Biochemist: The target is the acyl carrier protein from Aliiroseovarius: MTSISDQLRQFIAEETGMSDDEFQNDTQLFSEGYIDSFTMTAVVAFIEETYEVDIPQSEITLENFDTIDNMTAFITRAKG

The starting antibody Fv, numbered sequentially along each chain, is: VH: QVQLQQSGAELMKPGASVKISCKATGYDSDVDESAWVKQRPGHGLEWIGEIDNLFALPNYNEKFKGKATFTADTSSNTAYMQLSSLTSEDSAVYYCARSELDLRGYAYWGQGTTLTVSS VL: DIQMTQTTSSLSASLGDRVTISCRASQDIRRYLNWYQQKPDGTVKLLIYYAKDLQSGVPSRFSGSGSGTDYSLTISNLEQEDIATYFCQQSRRRPRTFGGGTKLEIK

Folding the sequences together gives this model.
Amino acid sequence: MTSISDQLRQFIAEETGMSDDEFQNDTQLFSEGYIDSFTMTAVVAFIEETYEVDIPQSEITLENFDTIDNMTAFITRAKG
Amino acid sequence: QVQLQQSGAELMKPGASVKISCKATGYDSDVDESAWVKQRPGHGLEWIGEIDNLFALPNYNEKFKGKATFTADTSSNTAYMQLSSLTSEDSAVYYCARSELDLRGYAYWGQGTTLTVSS
Amino acid sequence: DIQMTQTTSSLSASLGDRVTISCRASQDIRRYLNWYQQKPDGTVKLLIYYAKDLQSGVPSRFSGSGSGTDYSLTISNLEQEDIATYFCQQSRRRPRTFGGGTKLEIK
Repeated sequence: MTSISDQLRQFIAEETGMSDDEFQNDTQLFSEGYIDSFTMTAVVAFIEETYEVDIPQSEITLENFDTIDNMTAFITRAKG
Repeated sequence: QVQLQQSGAELMKPGASVKISCKATGYDSDVDESAWVKQRPGHGLEWIGEIDNLFALPNYNEKFKGKATFTADTSSNTAYMQLSSLTSEDSAVYYCARSELDLRGYAYWGQGTTLTVSS
Repeated sequence: DIQMTQTTSSLSASLGDRVTISCRASQDIRRYLNWYQQKPDGTVKLLIYYAKDLQSGVPSRFSGSGSGTDYSLTISNLEQEDIATYFCQQSRRRPRTFGGGTKLEIK
């Protein structure tokens, strides 16, 4: 089974054209400029669709979304 | 029909600080990104940074960290850029610009604010 | 940072001509390339986004093309109001860098 982290990595790599070795699960993707708000919007939509969660605007924060590790933790909490 | 109106020209001395405003009017129903751009006479355009609509946090070009500070007043739809520790290299025209949601281009531009720094 | 290069800094053409302005990125920008027009009075306007998509209200005589690192703006049937400086900009990554500009004159 592909992990949440692996699915997120695959989506982000496809969306941005980055190779798998350009970033790690703890890379601050938004803060360090690897992705922007347009890419992040696509990531949020991917998460909502793939994991069947609703993400309220108040939860779209750097604490929850700046790294793949942050996103994984958020998804795990949101799924219960 | 978003329109961006910037504050007027500024004449400043070295070492001072200045705050340039950018007021948005018109239909502003969607979240968008606000950006600031520098143009020195006879030079190209230089991206200073932006504040995005997802996290409402500034992202500065490394070249302008410590020089520029972005703030906003949502009640008046006004964005601000403060430039500190002014030098003659800060003499330029400064533009504010805004994107629309899901468009990676600046669809709206202010008229420019001329800053002159001289001793 | 992604460097954007417009090797032609100025260009002179006649009314009715077709002109092409080139822009090169230092790395693949995946068509996240915008074109702006700056009139002599300083007014700046978005012409093209995503390499080829025409912004609302922009005449169809403006078109964009390219992929990867090489992009161009074409202006067909040149008109007097097209006197301006044209800047490319990449929007793939921050900082969202601009090219040095190409000044277009009619003569």

Structural biologist: Every structure and outcome here is a model's prediction, not an experimental result.

Biochemist: How does heavy D32S/L103N affect the favourability of binding?

Structural biologist: It is predicted to go up, so this becomes the baseline. In CDR-H1, Asp32 had no steady contact, whereas serine's small hydroxyl hydrogen-bonds to target Ser37. Heavy Glu33 also gains a bond to that residue's backbone. Position 103 only grazes target Phe38 either way. The new bonds may explain the gain, though neither edit is isolated.

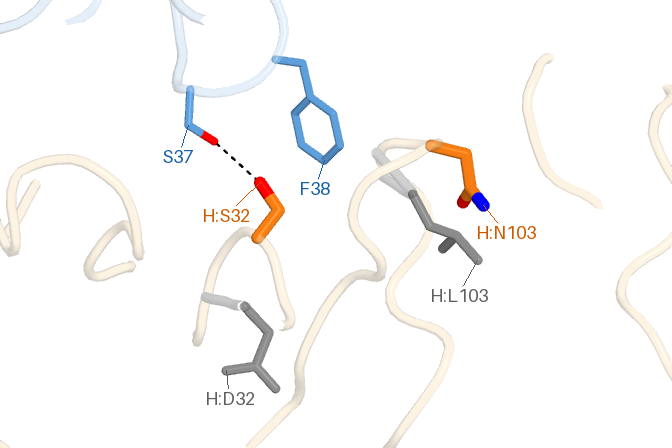
Heavy D32S/L103N beside target Ser37 and Phe38, with old side chains gray, new ones orange and target residues blue. In every panel, a dashed line is a polar contact in that particular model; the discussion ignores those that don't recur across predictions.

Biochemist: How does heavy R104K with light R30K compare with the baseline in affinity?

Structural biologist: It falls short in the prediction. Heavy Arg104, in CDR-H3, made a salt bridge with target Asp36, packed against Phe38 and hydrogen-bonded to Thr39, while light Arg30 rested on target Gly17. The lysine design has no reliable pose. Lysine keeps the charge but lacks arginine's flat, branched tip, which may matter at either site.

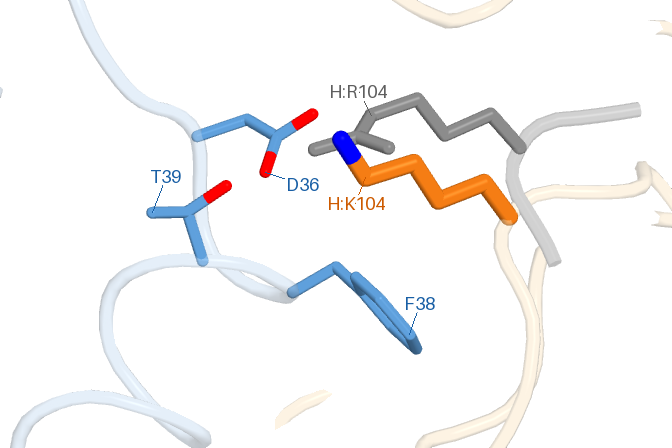
Heavy R104K with target Asp36, Phe38 and Thr39.

Biochemist: Does heavy E100G/N103R improve complementarity?

Structural biologist: No, predicted binding worsens. Both CDR-H3 positions lose their faint contact with target Phe38, and the pose shifts. Light Arg30 and Arg92 gain salt bridges to target Glu22, but heavy Arg104 loses Phe38 and Thr39, and heavy Leu57 leaves target Phe30. Apparently the new charge pairs don't make up for that.

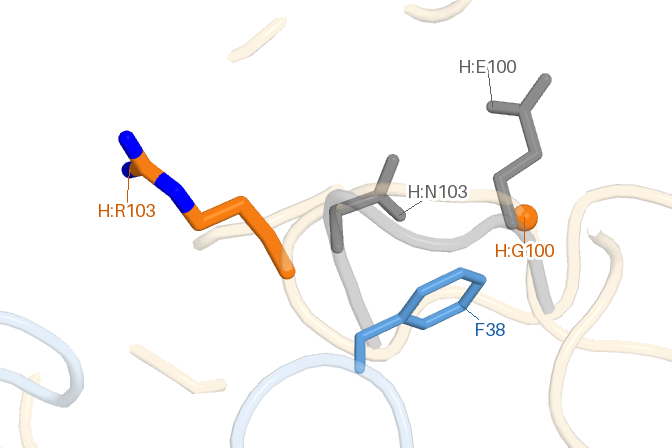
Heavy E100G/N103R near target Phe38, with the old binder laid onto the new pose.

Biochemist: Would heavy L54G with light R30Y/R96L disrupt binding?

Structural biologist: Yes, severely, according to the model. Heavy Leu54 packed against target Ser37 and Met40, light Arg30 lay on Gly17, and light Arg96 paired with Asp36. No dependable pose emerges afterwards. Removing both a hydrophobic side chain and a salt bridge is plausibly costly, but I can't apportion the loss.

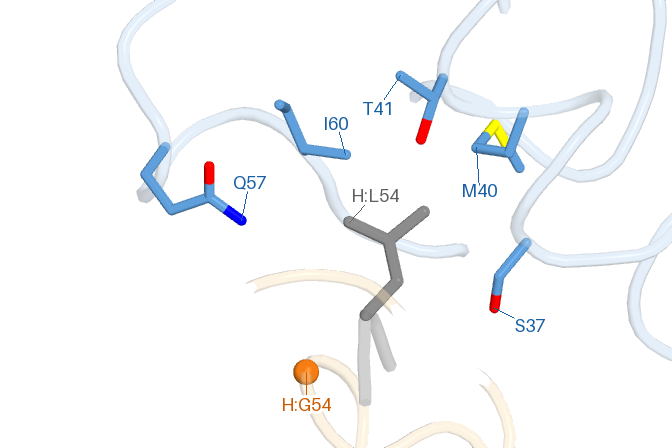
Heavy L54G with target Ser37, Met40 and Ile60.

Biochemist: What do heavy D52Y/N103E and light Y32F do to the favourability of binding?

Structural biologist: The computed favourability drops sharply. Heavy Asp52 sat against target Phe30, while heavy Asn103 and light Tyr32 only brushed Phe38 and Glu15, respectively. The new pose is too uncertain to interpret. Tyrosine may crowd position 52, or the added glutamate may be repelled by this acidic target.

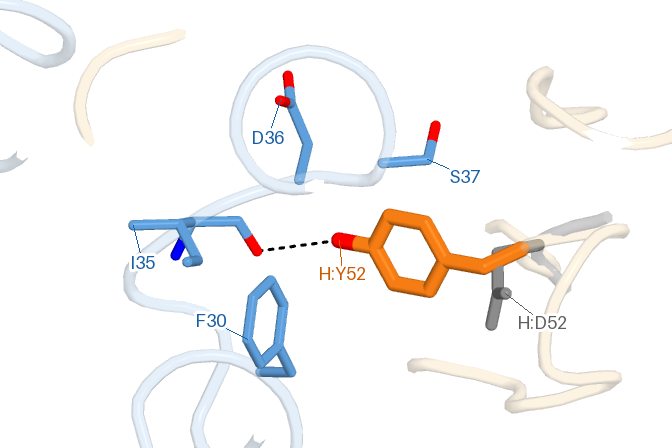
Heavy D52Y with target Phe30, Ile35, Asp36 and Ser37.

Biochemist: How does heavy D28S/L57V with light D53N measure up to the baseline?

Structural biologist: It is predicted to outperform it, and all three edits carry forward. In CDR-H2, the shorter Val57 keeps target Phe30 and trades Leu62 for Ser31, while heavy Val31 gains packing on target Ser37. The other two positions make no steady contact before or after, but shedding two negative charges could ease long-range repulsion.

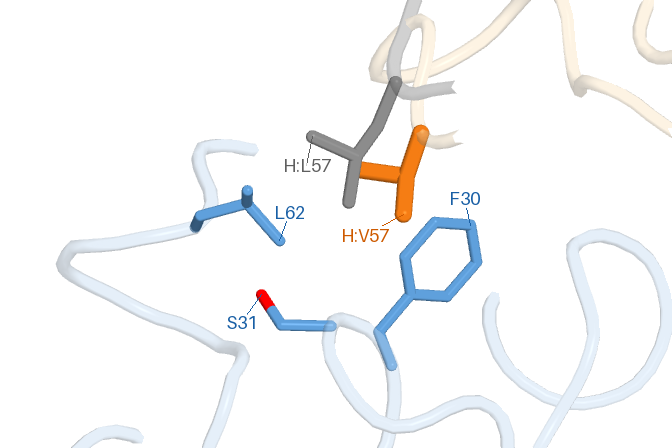
Heavy L57V with target Phe30, Ser31 and Leu62.

Biochemist: Does heavy F55W/N59H give a better fit?

Structural biologist: No, modelled binding weakens. Phe55 in CDR-H2 lies on a largely hydrophobic target patch of Phe30, Met40, Ile60, Thr61 and Leu62. Tryptophan keeps all that and adds a hydrogen bond to the Ile60 backbone. Position 59 stays marginal, around target Gly33. The contacts don't explain the decline.

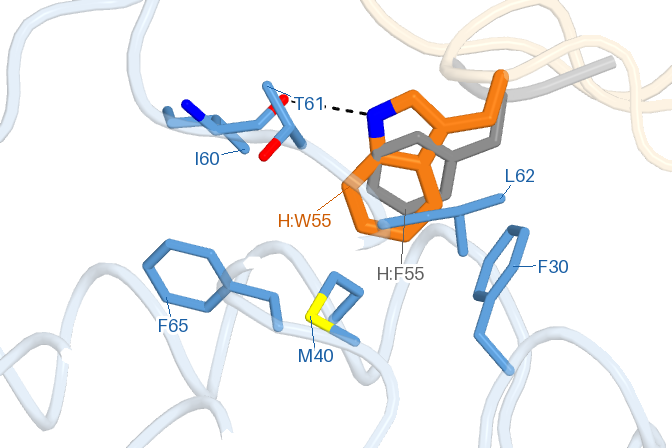
Heavy F55W with target Phe30, Met40, Ile60, Thr61 and Leu62.

Biochemist: Would heavy A56D with light R94Y interfere with binding?

Structural biologist: No, it enhances predicted binding and becomes the baseline. In CDR-L3, Arg94 packed against target Asp36 without a salt bridge. Tyrosine covers both Asp36 and Gly33, perhaps because a flat ring lies well over glycine's exposed backbone. Heavy position 56 has no steady contact either way. Light Arg92 gains a backbone bond to target Gly17, while heavy Val31 and Glu33 each lose a contact with Ser37.

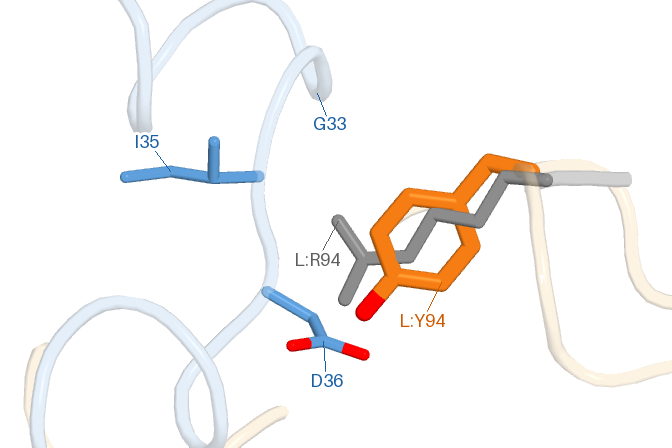
Light R94Y with target Gly33, Ile35 and Asp36.

Biochemist: How is the favourability of binding affected by heavy S32G with light R96L?

Structural biologist: It plunges in the prediction. Heavy Ser32 by now only skims target Ser37 and Phe38, whereas light Arg96 held its salt bridge to Asp36, which leucine cannot make. No trustworthy pose remains. Both designs containing R96L fare badly, which casts suspicion on it, although glycine could also loosen CDR-H1.

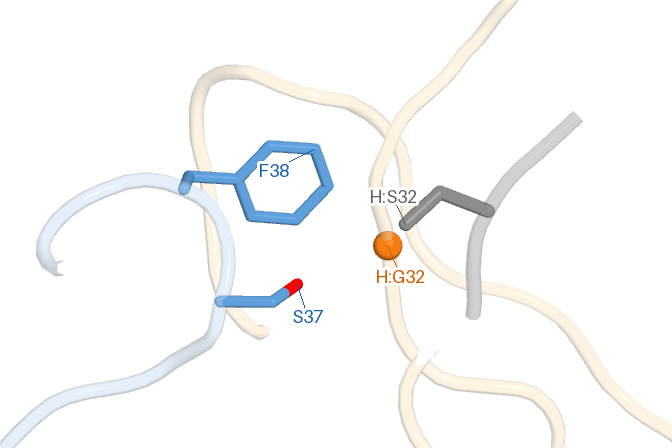
Heavy S32G near target Ser37 and Phe38.

Biochemist: Where does heavy G105A stand against the baseline in affinity?

Structural biologist: The two are predicted to match closely, so the baseline stays. Neither residue at this CDR-H3 position steadily touches the target. Small changes elsewhere seem to cancel: for instance, light Tyr32 gains packing on target Phe38 as heavy Glu33 loses it.

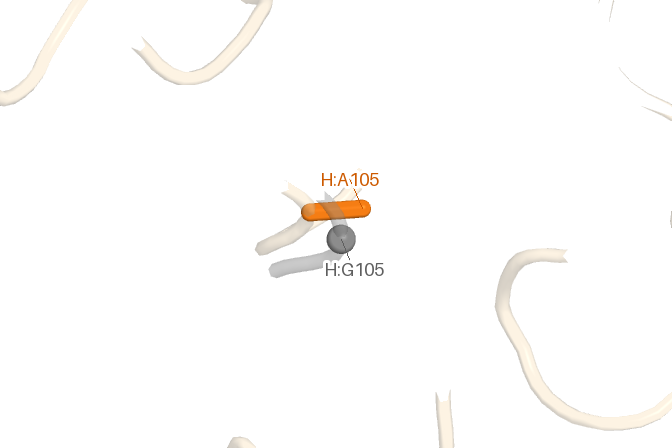
Heavy G105A, with no target residue close enough to draw.

Biochemist: Does heavy D30G/S99T/E100T improve complementarity?

Structural biologist: Yes, computed binding improves, and these edits are kept. Ser99 hardly reached target Phe38, but threonine, with its extra methyl, packs against the ring. Heavy Glu33 regains its bond to the Ser37 backbone. Position 100 still just grazes Phe38, and position 30 has no steady contact. Better packing, the removal of two acids, or both could be responsible.

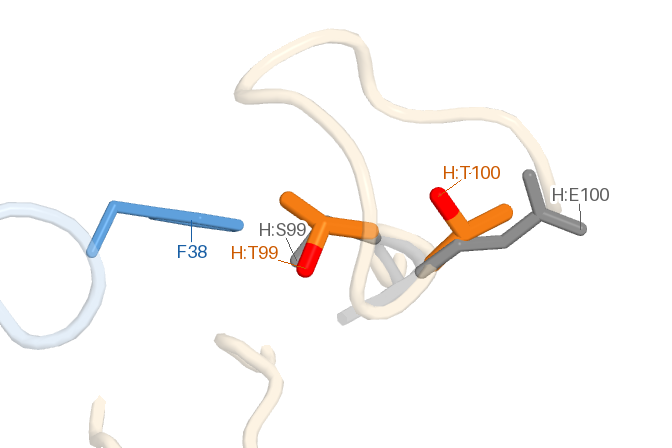
Heavy S99T/E100T beside target Phe38.

Biochemist: Would heavy S32N/D52E/V57H disrupt binding?

Structural biologist: Yes, the predicted loss is large. Asn32 packs on target Phe38, where serine only brushed Ser37. Positions 52 and 57 keep target Phe30, and His57 adds Ser31. However, heavy Thr99 loses Phe38, and heavy Glu33 loses its backbone bond to Ser37. All three replacements are bigger, so they may displace well-placed neighbours.

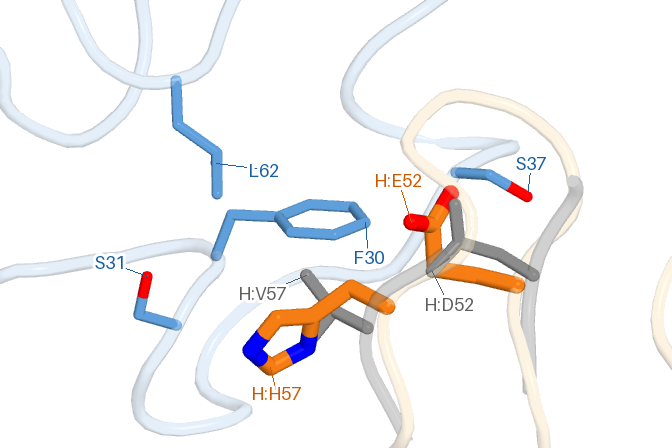
Heavy D52E/V57H with target Phe30, Ser31, Ser37 and Leu62.

Biochemist: What happens to the favourability of binding with heavy N59D and light Y94W?

Structural biologist: It goes down steeply in the model. Light Trp94 covers target Gly33 and Asp36 as tyrosine did. Heavy position 59 loses its faint touch on Gly33, and heavy Val57 comes off target Phe30. Those changes seem small for such a drop. The bulkier ring or the new charge near an acidic loop might contribute.

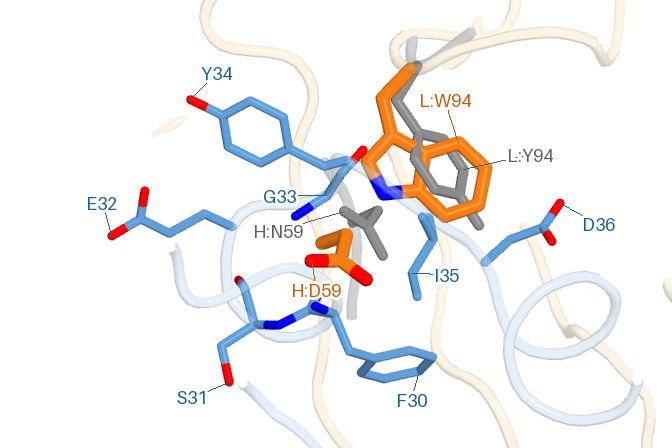
Light Y94W and heavy N59D with target Phe30, Glu32, Gly33 and Asp36.

Biochemist: How does heavy T100L with light R96D compare with the baseline?

Structural biologist: Its predicted affinity falls far short. Heavy position 100 remains at the fringe of target Phe38. Light Asp96 loses arginine's salt bridge to target Asp36 and makes no steady contact, plausibly because like charges repel. That fits the R96L designs, although position 96 never changes alone.

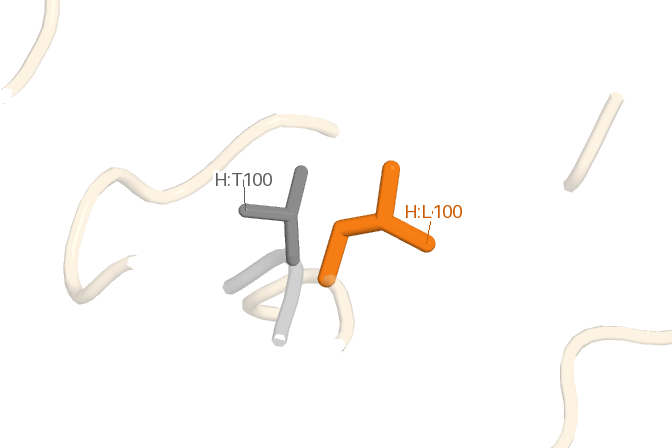
Heavy T100L, with no target residue close enough to draw.

Biochemist: Does light R92N make the interface more complementary?

Structural biologist: Yes, predicted binding improves, giving a new baseline. In CDR-L3, Arg92 only skimmed target Thr16, Gly17 and Met18. Asparagine just brushes Thr16, and light Arg30 now packs against that residue. This edit stands alone, so it earns the credit, perhaps by relieving crowding among neighbouring arginines.

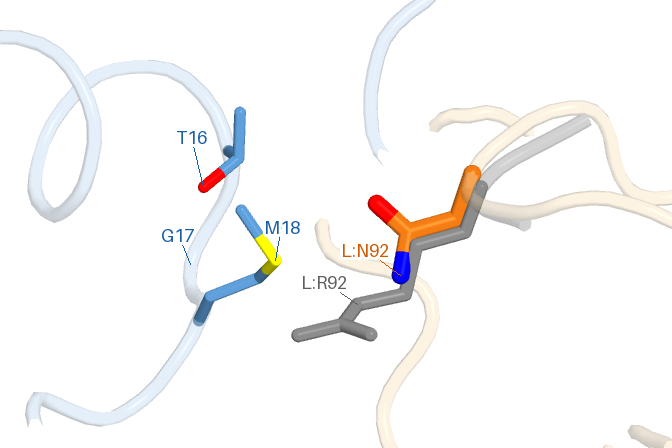
Light R92N with target Thr16, Gly17 and Met18.

Biochemist: Would heavy L101E/G105A disturb binding?

Structural biologist: No, binding is expected to strengthen, and both edits stay. Position 101 scarcely meets target Phe38 as either residue, and position 105 still has no steady contact, so the contacts offer no explanation. G105A alone was neutral on an earlier baseline, which hints at L101E or the combination. Evidently an added acid isn't always penalised.

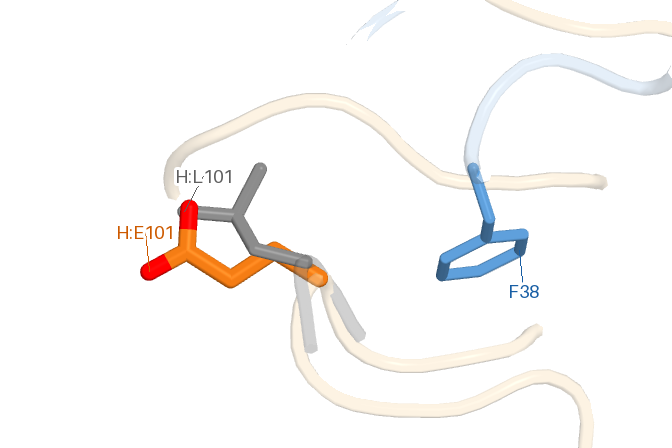
Heavy L101E near target Phe38.

Biochemist: Which design is best overall?

Structural biologist: That last one, which has a confidently modelled interface and is predicted to bind far better than the start: VH: QVQLQQSGAELMKPGASVKISCKATGYSSGVSESAWVKQRPGHGLEWIGEIDNLFDVPNYNEKFKGKATFTADTSSNTAYMQLSSLTSEDSAVYYCARTTEDNRAYAYWGQGTTLTVSS VL: DIQMTQTTSSLSASLGDRVTISCRASQDIRRYLNWYQQKPDGTVKLLIYYAKNLQSGVPSRFSGSGSGTDYSLTISNLEQEDIATYFCQQSNRYPRTFGGGTKLEIK

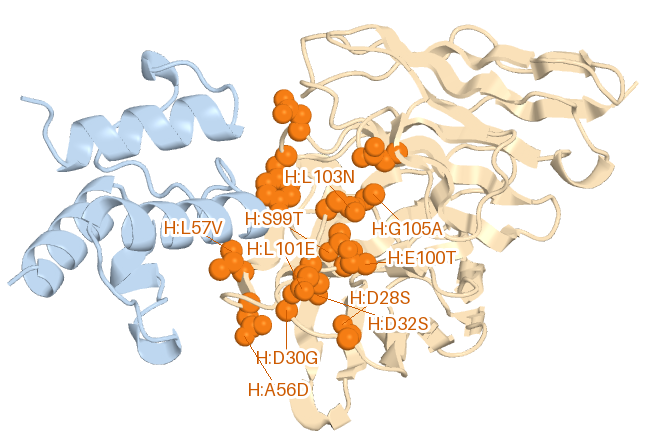
The final complex, with the target pale blue, the binder pale orange and side chains that differ from the start as orange spheres.

Biochemist: So what does this target want from a binder?

Structural biologist: The predictions favour arginines at heavy 104 and light 96, both paired with target Asp36. Toward the edge, light Arg93 pairs with Glu22, and light Arg30 bonds to the backbone of Glu15 and Thr16.

They also favour moderately sized hydrophobic side chains in CDR-H2: heavy Phe55 on the patch around target Phe30, Met40 and Leu62, flanked by Leu54 and Val57. Heavy Glu33 hydrogen-bonds to target Ser37, heavy Thr99 packs on Phe38, and light Tyr94 covers Gly33 and Asp36. Compact polar residues suit heavy 32 and 52 and light 92.

Avoid replacing the arginines that hold Asp36, enlarging heavy 52, or putting tryptophan at heavy 55 or light 94, bearing in mind that these warnings come from combined edits. Trimming peripheral acids accompanies several predicted gains, but charge alone is a poor guide, and extra contacts may not pay if they displace existing ones.